The surface that this nanobody covered on its target, the crAss001_48 related protein from Vibrio, was mostly helical, with aromatic and aliphatic side chains interspersed among polar ones. All structures and binding outcomes described here were predicted by computation, and none was measured.

Target sequence: MRNEPDYLIRMEQEQEELQEKIQKLEAFAYHNSKFLTLPLVEQLHLSMQLGHMRAYASVLHARIIDKRIKLGGGCSKFDNDE

Starting nanobody: QVQLVESGGGLVQAGGSLRLSCAASGYISSDTQMGWFRQAPGKEREGVAAMWPDPSSTLYADSVKGRFTISRDKGKNTVYLQMDSLKPEDTATYYCAAIGEDRSGTWTLQWGQGTQVTVSS

This is the structural model for those sequences.
């Protein structure tokens, strides 16, 4: 963790920040009755936003895992299918 | 596209009960939010209750908490609104709504024609 490249540190920080925003939006949409007071279009847009944020977080997580594997295992510099 | 049909409305005395049904047909994603909204004459449509299937969660407007219960029949894509201890101020047209992705992945909002609920004093 401490010795990771700067780009990976930034990706991990981005993931943490995104997950925090997801959790806040989930708390609002799932558990705050004020969500129901919003115009129906706004309820739609917040639901869409949550869906897209989750998809982004899933892809970002996959990318972080891939970078960690490459750092830990080292790839051949001439790997063809790689 | 989802099609929604409400039923179960009617005239009821204050303190009485009604059960509304919303039958959904067509494609429904596993993440589709289902809910109930209502509109009284001269007022804006307001949310009454909503539910999400995963994670399973329900939400109620403050004005109906403890009196209304939203539920879903997993096998039939039917959402219910059990309305107990009805008050004259619950009089409205009640609409079922669905928010979710269609088969192509496009987010949509669908709602039905509505069913009238009238609560007399």
């Amino acid at each position: 963790m401490r010795n990771e490249p700067d780009y990976l540190i930034r990706m991990e920080q981005e993931q943490e920040e995104l997950q925090e925003k997801i959790q806040k939006l989930e708390a609002f949409a799932y558990h705050n009755s004020k969500f129901l007071t919003l115009p129906l279009v706004e309820q739609l847009h917040l639901s869409m936003q949550l869906g897209h944020m989750r998809a982004y977080a899933s892809v970002l997580h996959a990318r972080i895992i891939d970078k960690r594997i490459k750092l830990g295992g080292g790839c051949s510099k001439f790997d063809n299918d790689e | 596209q989802v099609q929604l049909v409400e039923s179960g409305g009617g005239l009821v005395q204050a303190g009485g009960s009604l059960r509304l049904s919303c039958a959904a047909s067509g494609y429904i994603s596993s993440d589709t939010q289902m809910g109930w909204f209502r509109q009284a004459p001269g007022k804006e449509r307001e949310g009454v209750a909503a539910m999400w299937p995963d994670p399973s969660s329900t939400l109620y407007a403050d004005s109906v908490k403890g009196r209304f219960t939203i539920s879903r029949d997993k096998g039939k894509n039917t959402v219910y609104l059990q309305m107990d201890s009805l008050k004259p101020e619950d009089t409205a047209t009640y609409y079922c709504a669905a928010i979710g992705e269609d088969r192509s992945g496009t987010w949509t909002l669908q709602w039905g024609q509505g069913t009238q609920v009238t609560v007399s004093s």

Residues are numbered sequentially along each chain, not by an antibody scheme. At the outset, the binder's CDR2 lay against the target stretch from A29 to L36, while CDR3 and the framework covered target L40, Q43, L44, S47 and M48. Every substitution was made in the binder, on the running best, which was initially the starting nanobody.

## Candidate 1

The first candidate combined A50V, L59R and L109H. In CDR2, A50 had grazed target L36, and L59 had nestled against target Y30, H31, N32, S33, F35 and L36. L109 of CDR3 had rested on target L40 and L44.

Following these substitutions, predicted binding was sharply reduced, and the binder could not be placed reliably. Polar side chains had replaced two leucines on largely nonpolar surfaces, a plausible cause, although no substitution could be blamed individually.

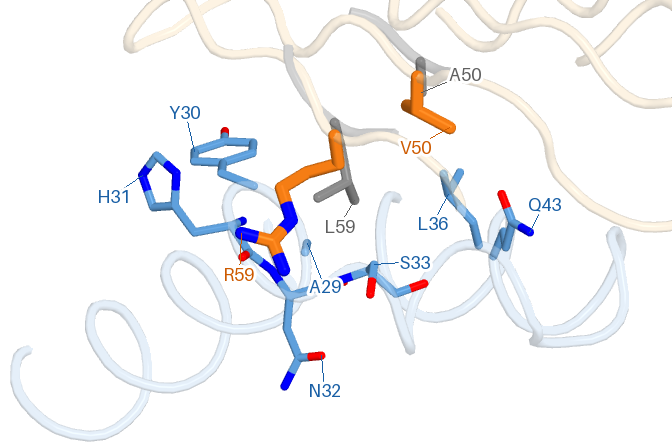
L59R and A50V, laid onto the earlier design's pose near target Y30, H31 and L36, with old side chains gray, new ones orange and target residues blue. The close-ups each come from a single predicted structure, whose polar contacts are dashed; the text counts only contacts that most of the models share.

## Candidate 2

A50Y was joined by W107H and T108F in CDR3. W107 had covered target S47 and M48, whereas A50 and T108 had only brushed target L36 and L44, respectively.

It seemed from the prediction that the three left affinity lower. No dependable pose emerged. Histidine offers less nonpolar surface than tryptophan, but crowding by either new aromatic ring was also possible.

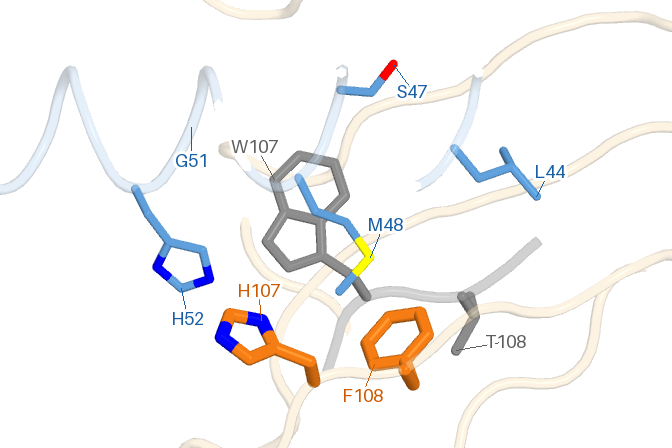
W107H and T108F beside target L44, S47 and M48.

## Candidate 3

W107V altered only the tryptophan that lay over target S47 and M48.

After this substitution, the binder showed a predicted loss in affinity relative to the running best, and its placement became uncertain. Valine is hydrophobic but short, so the site probably needed the reach and broad face of the indole ring.

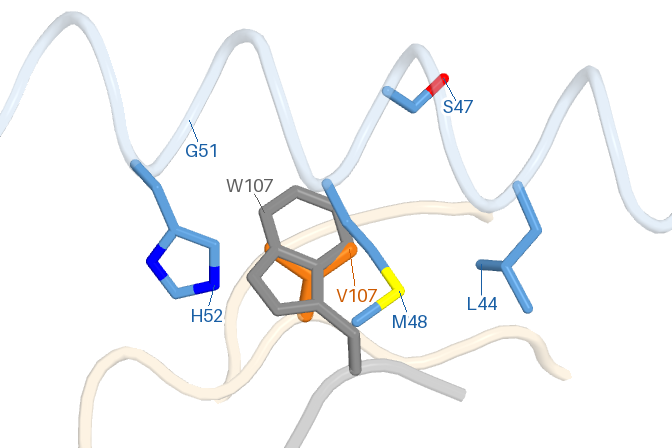
W107V with target L44, S47 and M48.

## Candidate 4

Q33Y, in CDR1, replaced a glutamine that had formed a hydrogen bond with target S47.

The substitution was predicted to be favorable for binding, and this candidate became the running best. Y33 leaned against target F35 and hydrogen-bonded to target Q43 instead of S47. Binder W52 gained a hydrogen bond to the backbone of target A29, while binder L59 and D62 lost hold of target S33. Tyrosine probably suited this mixed surface by offering a ring to the phenylalanine and a hydroxyl to the glutamine.

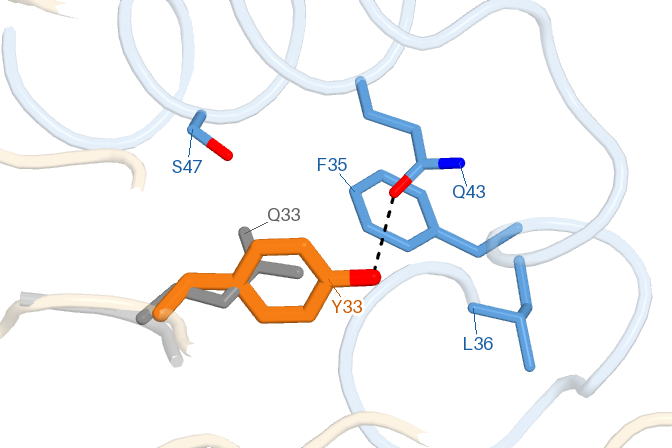
Q33Y among target F35, Q43 and S47.

## Candidate 5

P55V and S56G in CDR2 accompanied L109G. P55 had rested on target Y30, S56 had made no lasting contact, and L109 now lay against target L40.

Following these substitutions, predicted binding was essentially unaltered, and the running best stood. V55 still met target Y30, while G109 merely skimmed L44. Binder A97 reached target L40 and binder W107 reached L44, but W52 no longer rested on target A29. Neighboring residues may have compensated for the missing leucine.

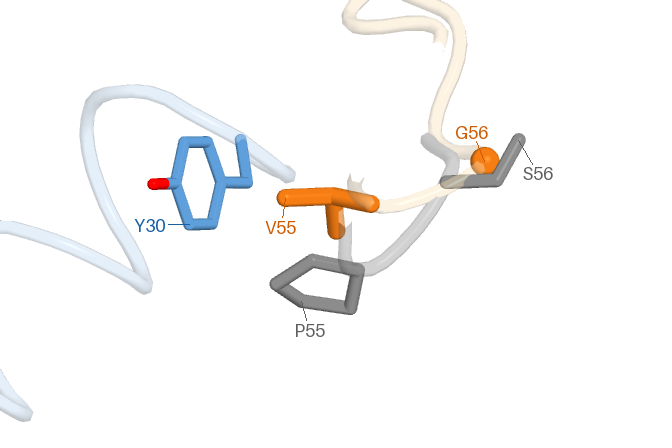
P55V and S56G near target Y30.

## Candidate 6

This candidate carried S57A, L59I and T108I. S57 of CDR2 had touched target Y30 and hydrogen-bonded to its backbone. L59 had spanned target Y30, H31, N32, F35 and L36, and T108 had grazed L44.

The three appeared to leave computed affinity lower. A57 stayed against target Y30 but had no hydroxyl for the hydrogen bond, I59 lost target N32, and I108 still only grazed L44. Either CDR2 change could have accounted for the decline.

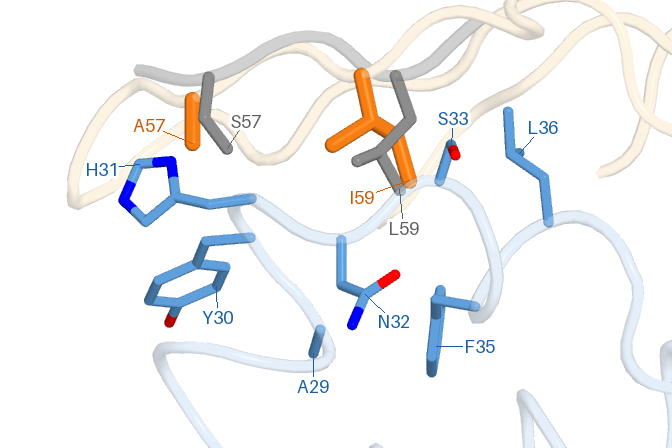
L59I and S57A against the target stretch from A29 to L36.

## Candidate 7

T106Q, T108Y and L109G all fell in CDR3. T106 had made no persistent contact, T108 had brushed target L44, and L109 had lain on target L40.

After these substitutions, the binder showed a predicted gain in affinity over the running best and took its place. The new residues did little directly: Q106 stayed clear, Y108 brushed target L44, and G109 skimmed L40 and L44. Binder A97 again reached target L40 and W107 reached L44, while framework F37 lost target Q43. Those new contacts had also appeared in candidate 5 without a gain, so they did not by themselves explain the result.

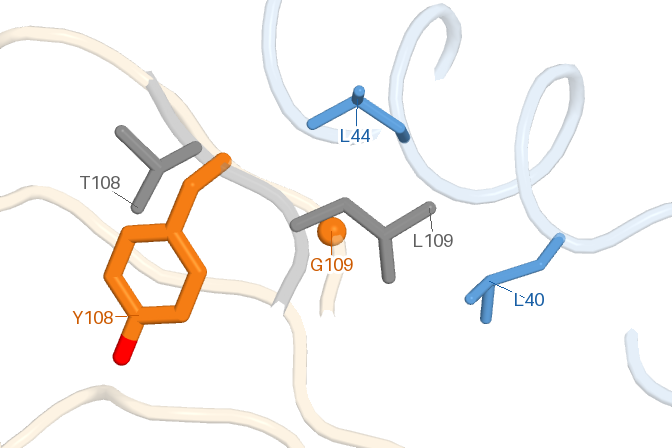
L109G and T108Y beside target L40 and L44.

## Candidate 8

Y33F, L59I and Y108R came together. Y33 had touched target F35 and Q43 and hydrogen-bonded to the latter. L59 had filled its site between target Y30 and L36, and Y108 had lightly met L44.

The combination was predicted to be strongly unfavorable for binding, and it yielded no trustworthy pose. Phenylalanine lacks the hydroxyl that had engaged target Q43, but that loss could not be separated from the reshaping of position 59 or the new charge at 108.

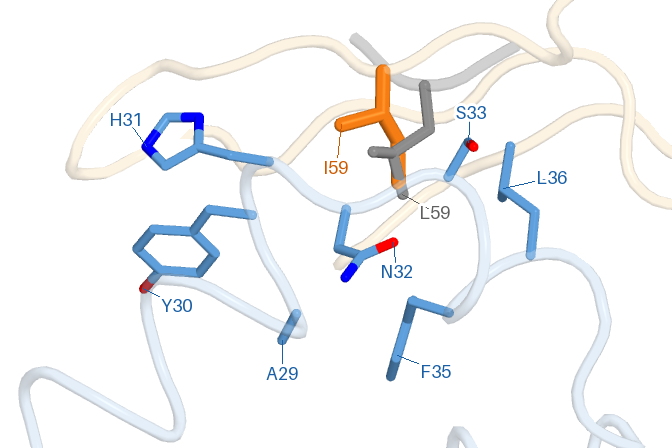
L59I with target Y30, H31, F35 and L36.

## Candidate 9

L59I was next made alone, at the leucine that contacted target Y30, H31, N32, F35 and L36.

Following this substitution, predicted binding was reduced. I59 kept target H31, F35 and L36 but lost Y30 and N32. Isoleucine matches leucine in size and is similarly hydrophobic, but branches nearer the backbone, which suggested that this site discriminated by shape.

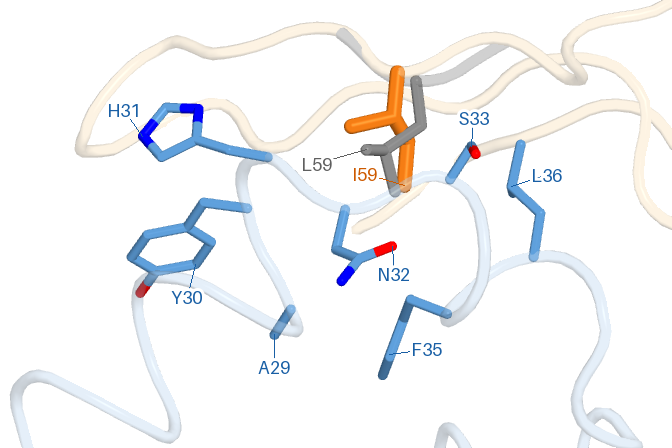
L59I facing target Y30, H31, N32, F35 and L36.

## Candidate 10

D54I and L59F in CDR2 were combined with Y108L. D54 had just reached target Y30, L59 had occupied its site between target Y30 and L36, and Y108 had grazed L44.

The modelling suggested that these left affinity far lower, with the binder's position unresolved. A rigid phenyl ring may have fitted poorly where leucine had sat, though the other substitutions could have contributed.

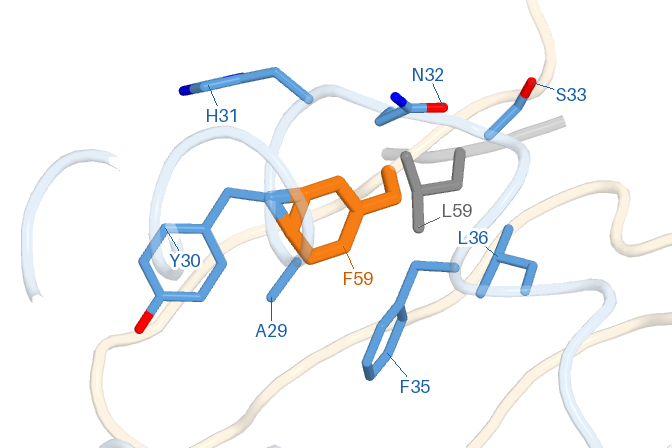
L59F near target Y30, H31, F35 and L36.

## Candidate 11

P55V, on its own, replaced the proline that rested on target Y30.

After this substitution, the binder showed approximate parity in predicted affinity with the running best, which was retained. Valine preserved the contact. A small nonpolar side chain was apparently enough here, without proline's backbone constraint.

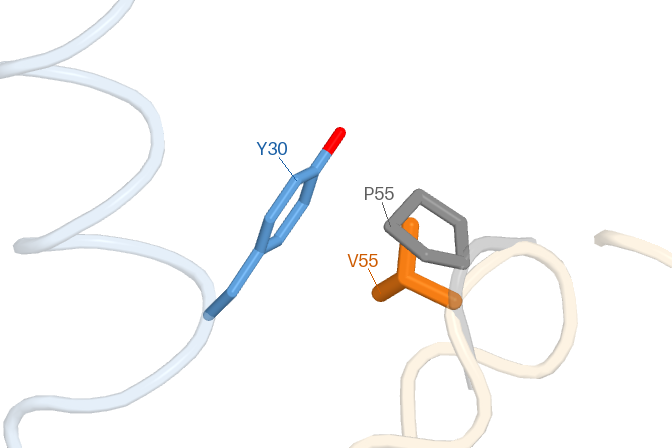
P55V beside target Y30.

## Candidate 12

This candidate brought together D54F, L59T and I99F. D54 had brushed target Y30, and L59 had lain between target Y30 and L36. I99 of CDR3 had pressed against target L40, Q43 and L44.

The set was computed to be highly unfavorable for binding, and no credible arrangement of the complex was found. Threonine is shorter and more polar than leucine, while phenylalanine could have overfilled the space at 99, so both parts of the interface may have suffered.

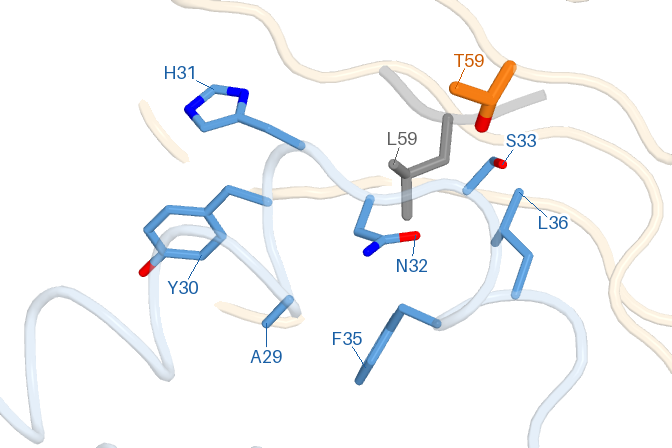
L59T with target Y30, H31, F35 and L36.

## Candidate 13

W52V and S57W were made along with G109L, which restored the original leucine. W52 of CDR2 had covered target A29, Y30 and F35 and hydrogen-bonded to the backbone of A29. S57 had bonded to the backbone of target Y30, and G109 had skimmed L40 and L44.

Following these substitutions, predicted binding was greatly reduced, and the pose was uncertain. Valine could supply neither the indole's surface nor its hydrogen bond, and tryptophan at 57 put bulk where a small hydroxyl had fitted. These seemed likelier causes than the leucine, which earlier designs had accommodated.

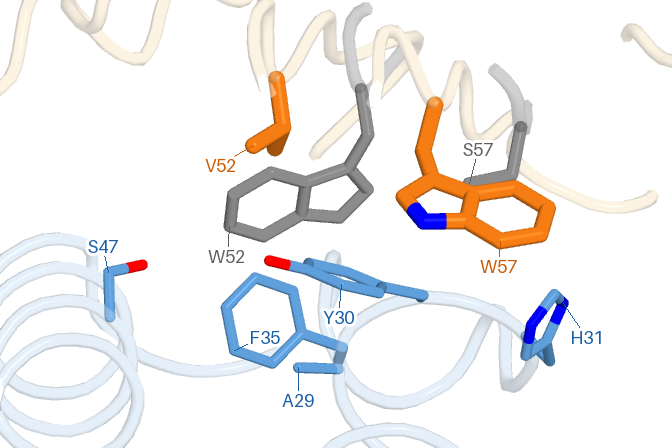
W52V and S57W near target A29, Y30 and F35.

## Candidate 14

P53L and P55V in CDR2 were combined with E101Q in CDR3. Of the old residues, only P55 had kept steady contact, with target Y30.

The three seemed to leave predicted affinity higher, and all were carried into a new running best. V55 lay on target Y30, while L53 and Q101 stayed off the target, so the contacts offered no explanation. Since P55V alone had been neutral, the gain probably involved the other changes, perhaps through altered loop geometry or the removal of a negative charge.

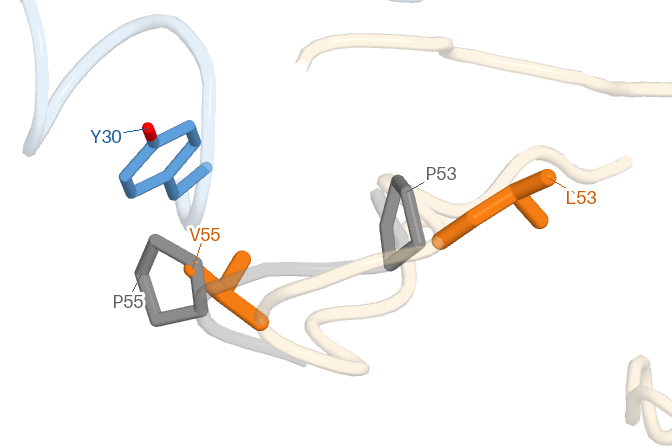
P55V and P53L, shown with target Y30.

## Candidate 15

Y33N, W52R and W107F changed three aromatic residues. Y33 had engaged target F35 and Q43, W52 had covered target A29, Y30 and F35, and W107 had stretched across target L44, S47 and M48.

After these substitutions, the binder showed a large predicted loss in affinity relative to the running best and could not be positioned with assurance. Two rings had given way to polar groups and the third had shrunk. Loss of aromatic surface was the likely cause, though each position's share was unknown.

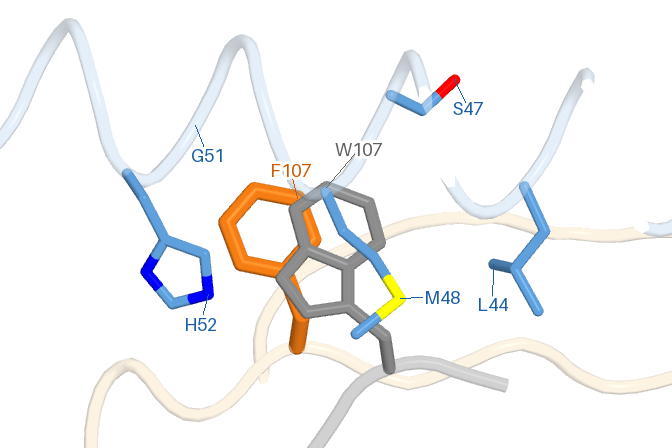
W107F against target L44, S47 and M48.

## Candidate 16

D31I and T32I in CDR1 were made with S56G. None of the old residues had held a lasting contact with the target.

The combination was predicted to be favorable for binding and became the running best. I32 lightly touched target S47, while I31 and G56 remained out of contact. So faint a contact hardly explained the gain, and an indirect effect on the loops that carried Y33 and S57 was possible.

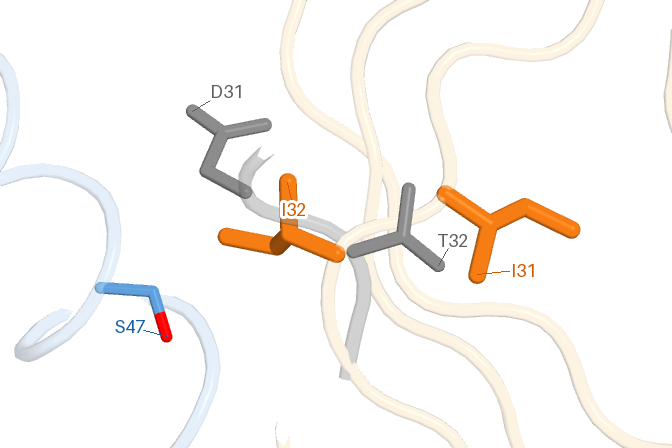
T32I and D31I, shown with target S47.

## Candidate 17

Y33K replaced the tyrosine that lay against target F35 and Q43 and hydrogen-bonded to Q43.

Following this substitution, predicted binding was severely reduced. K33 nonetheless retained the contact with target F35 and the hydrogen bond to Q43, although it no longer otherwise rested on Q43. Binder G47 even gained a backbone-to-backbone hydrogen bond with target L36. A flexible, charged chain was probably a poor replacement for a rigid ring in this partly buried site, even with similar partners.

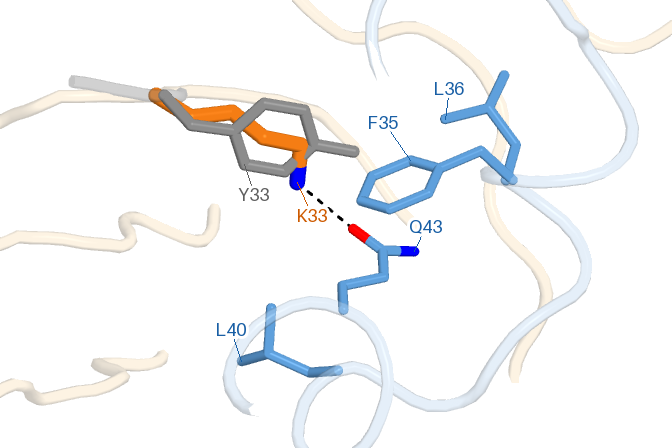
Y33K among target F35, L36, L40 and Q43.

## The resulting design

The best design overall was candidate 16, which carried D31I, T32I, Q33Y, P53L, P55V, S56G, E101Q, T106Q, T108Y and L109G. Its predicted binding was far better than that of the starting nanobody, and its interface was modelled with confidence.

Final nanobody: QVQLVESGGGLVQAGGSLRLSCAASGYISSIIYMGWFRQAPGKEREGVAAMWLDVGSTLYADSVKGRFTISRDKGKNTVYLQMDSLKPEDTATYYCAAIGQDRSGQWYGQWGQGTQVTVSS

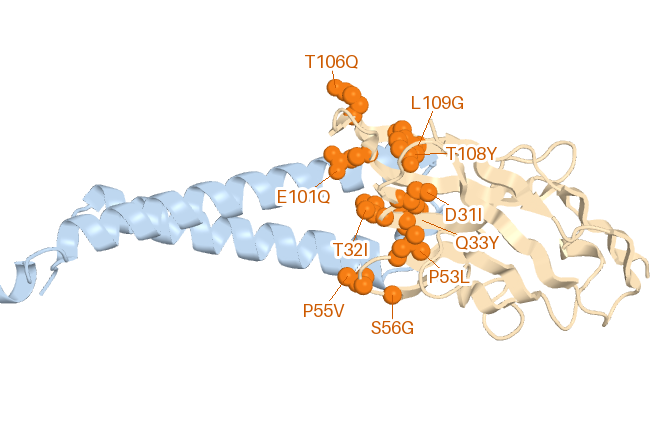
The whole final complex, with the target pale blue, the binder pale orange and side chains that differ from the start as orange spheres.

The predictions favored a binder that covered the target's nonpolar patches with closely fitting side chains and answered its polar groups with uncharged partners. Single substitutions gave the firmest evidence. Tyrosine at 33, bridging target F35 and Q43, was preferred to glutamine and lysine. Leucine at 59, between target Y30 and L36, was preferred even to isoleucine. Tryptophan at 107, over target L44, S47 and M48, was preferred to valine.

Binder W52 and S57 supplied hydrogen bonds to the target backbone at A29 and Y30, and I99 lay across target L40, Q43 and L44. These appeared worth keeping, though they were changed only in combinations. Binder F37, A97 and W111 enclosed target L40, position 55 accepted proline or valine, and position 109 could do without a side chain.

The predictions argued against shrinking the interface aromatics, placing charge at 33 or reshaping L59. They left the most room at the margins of the interface, where several sets of substitutions improved modelled binding for reasons the contacts did not reveal.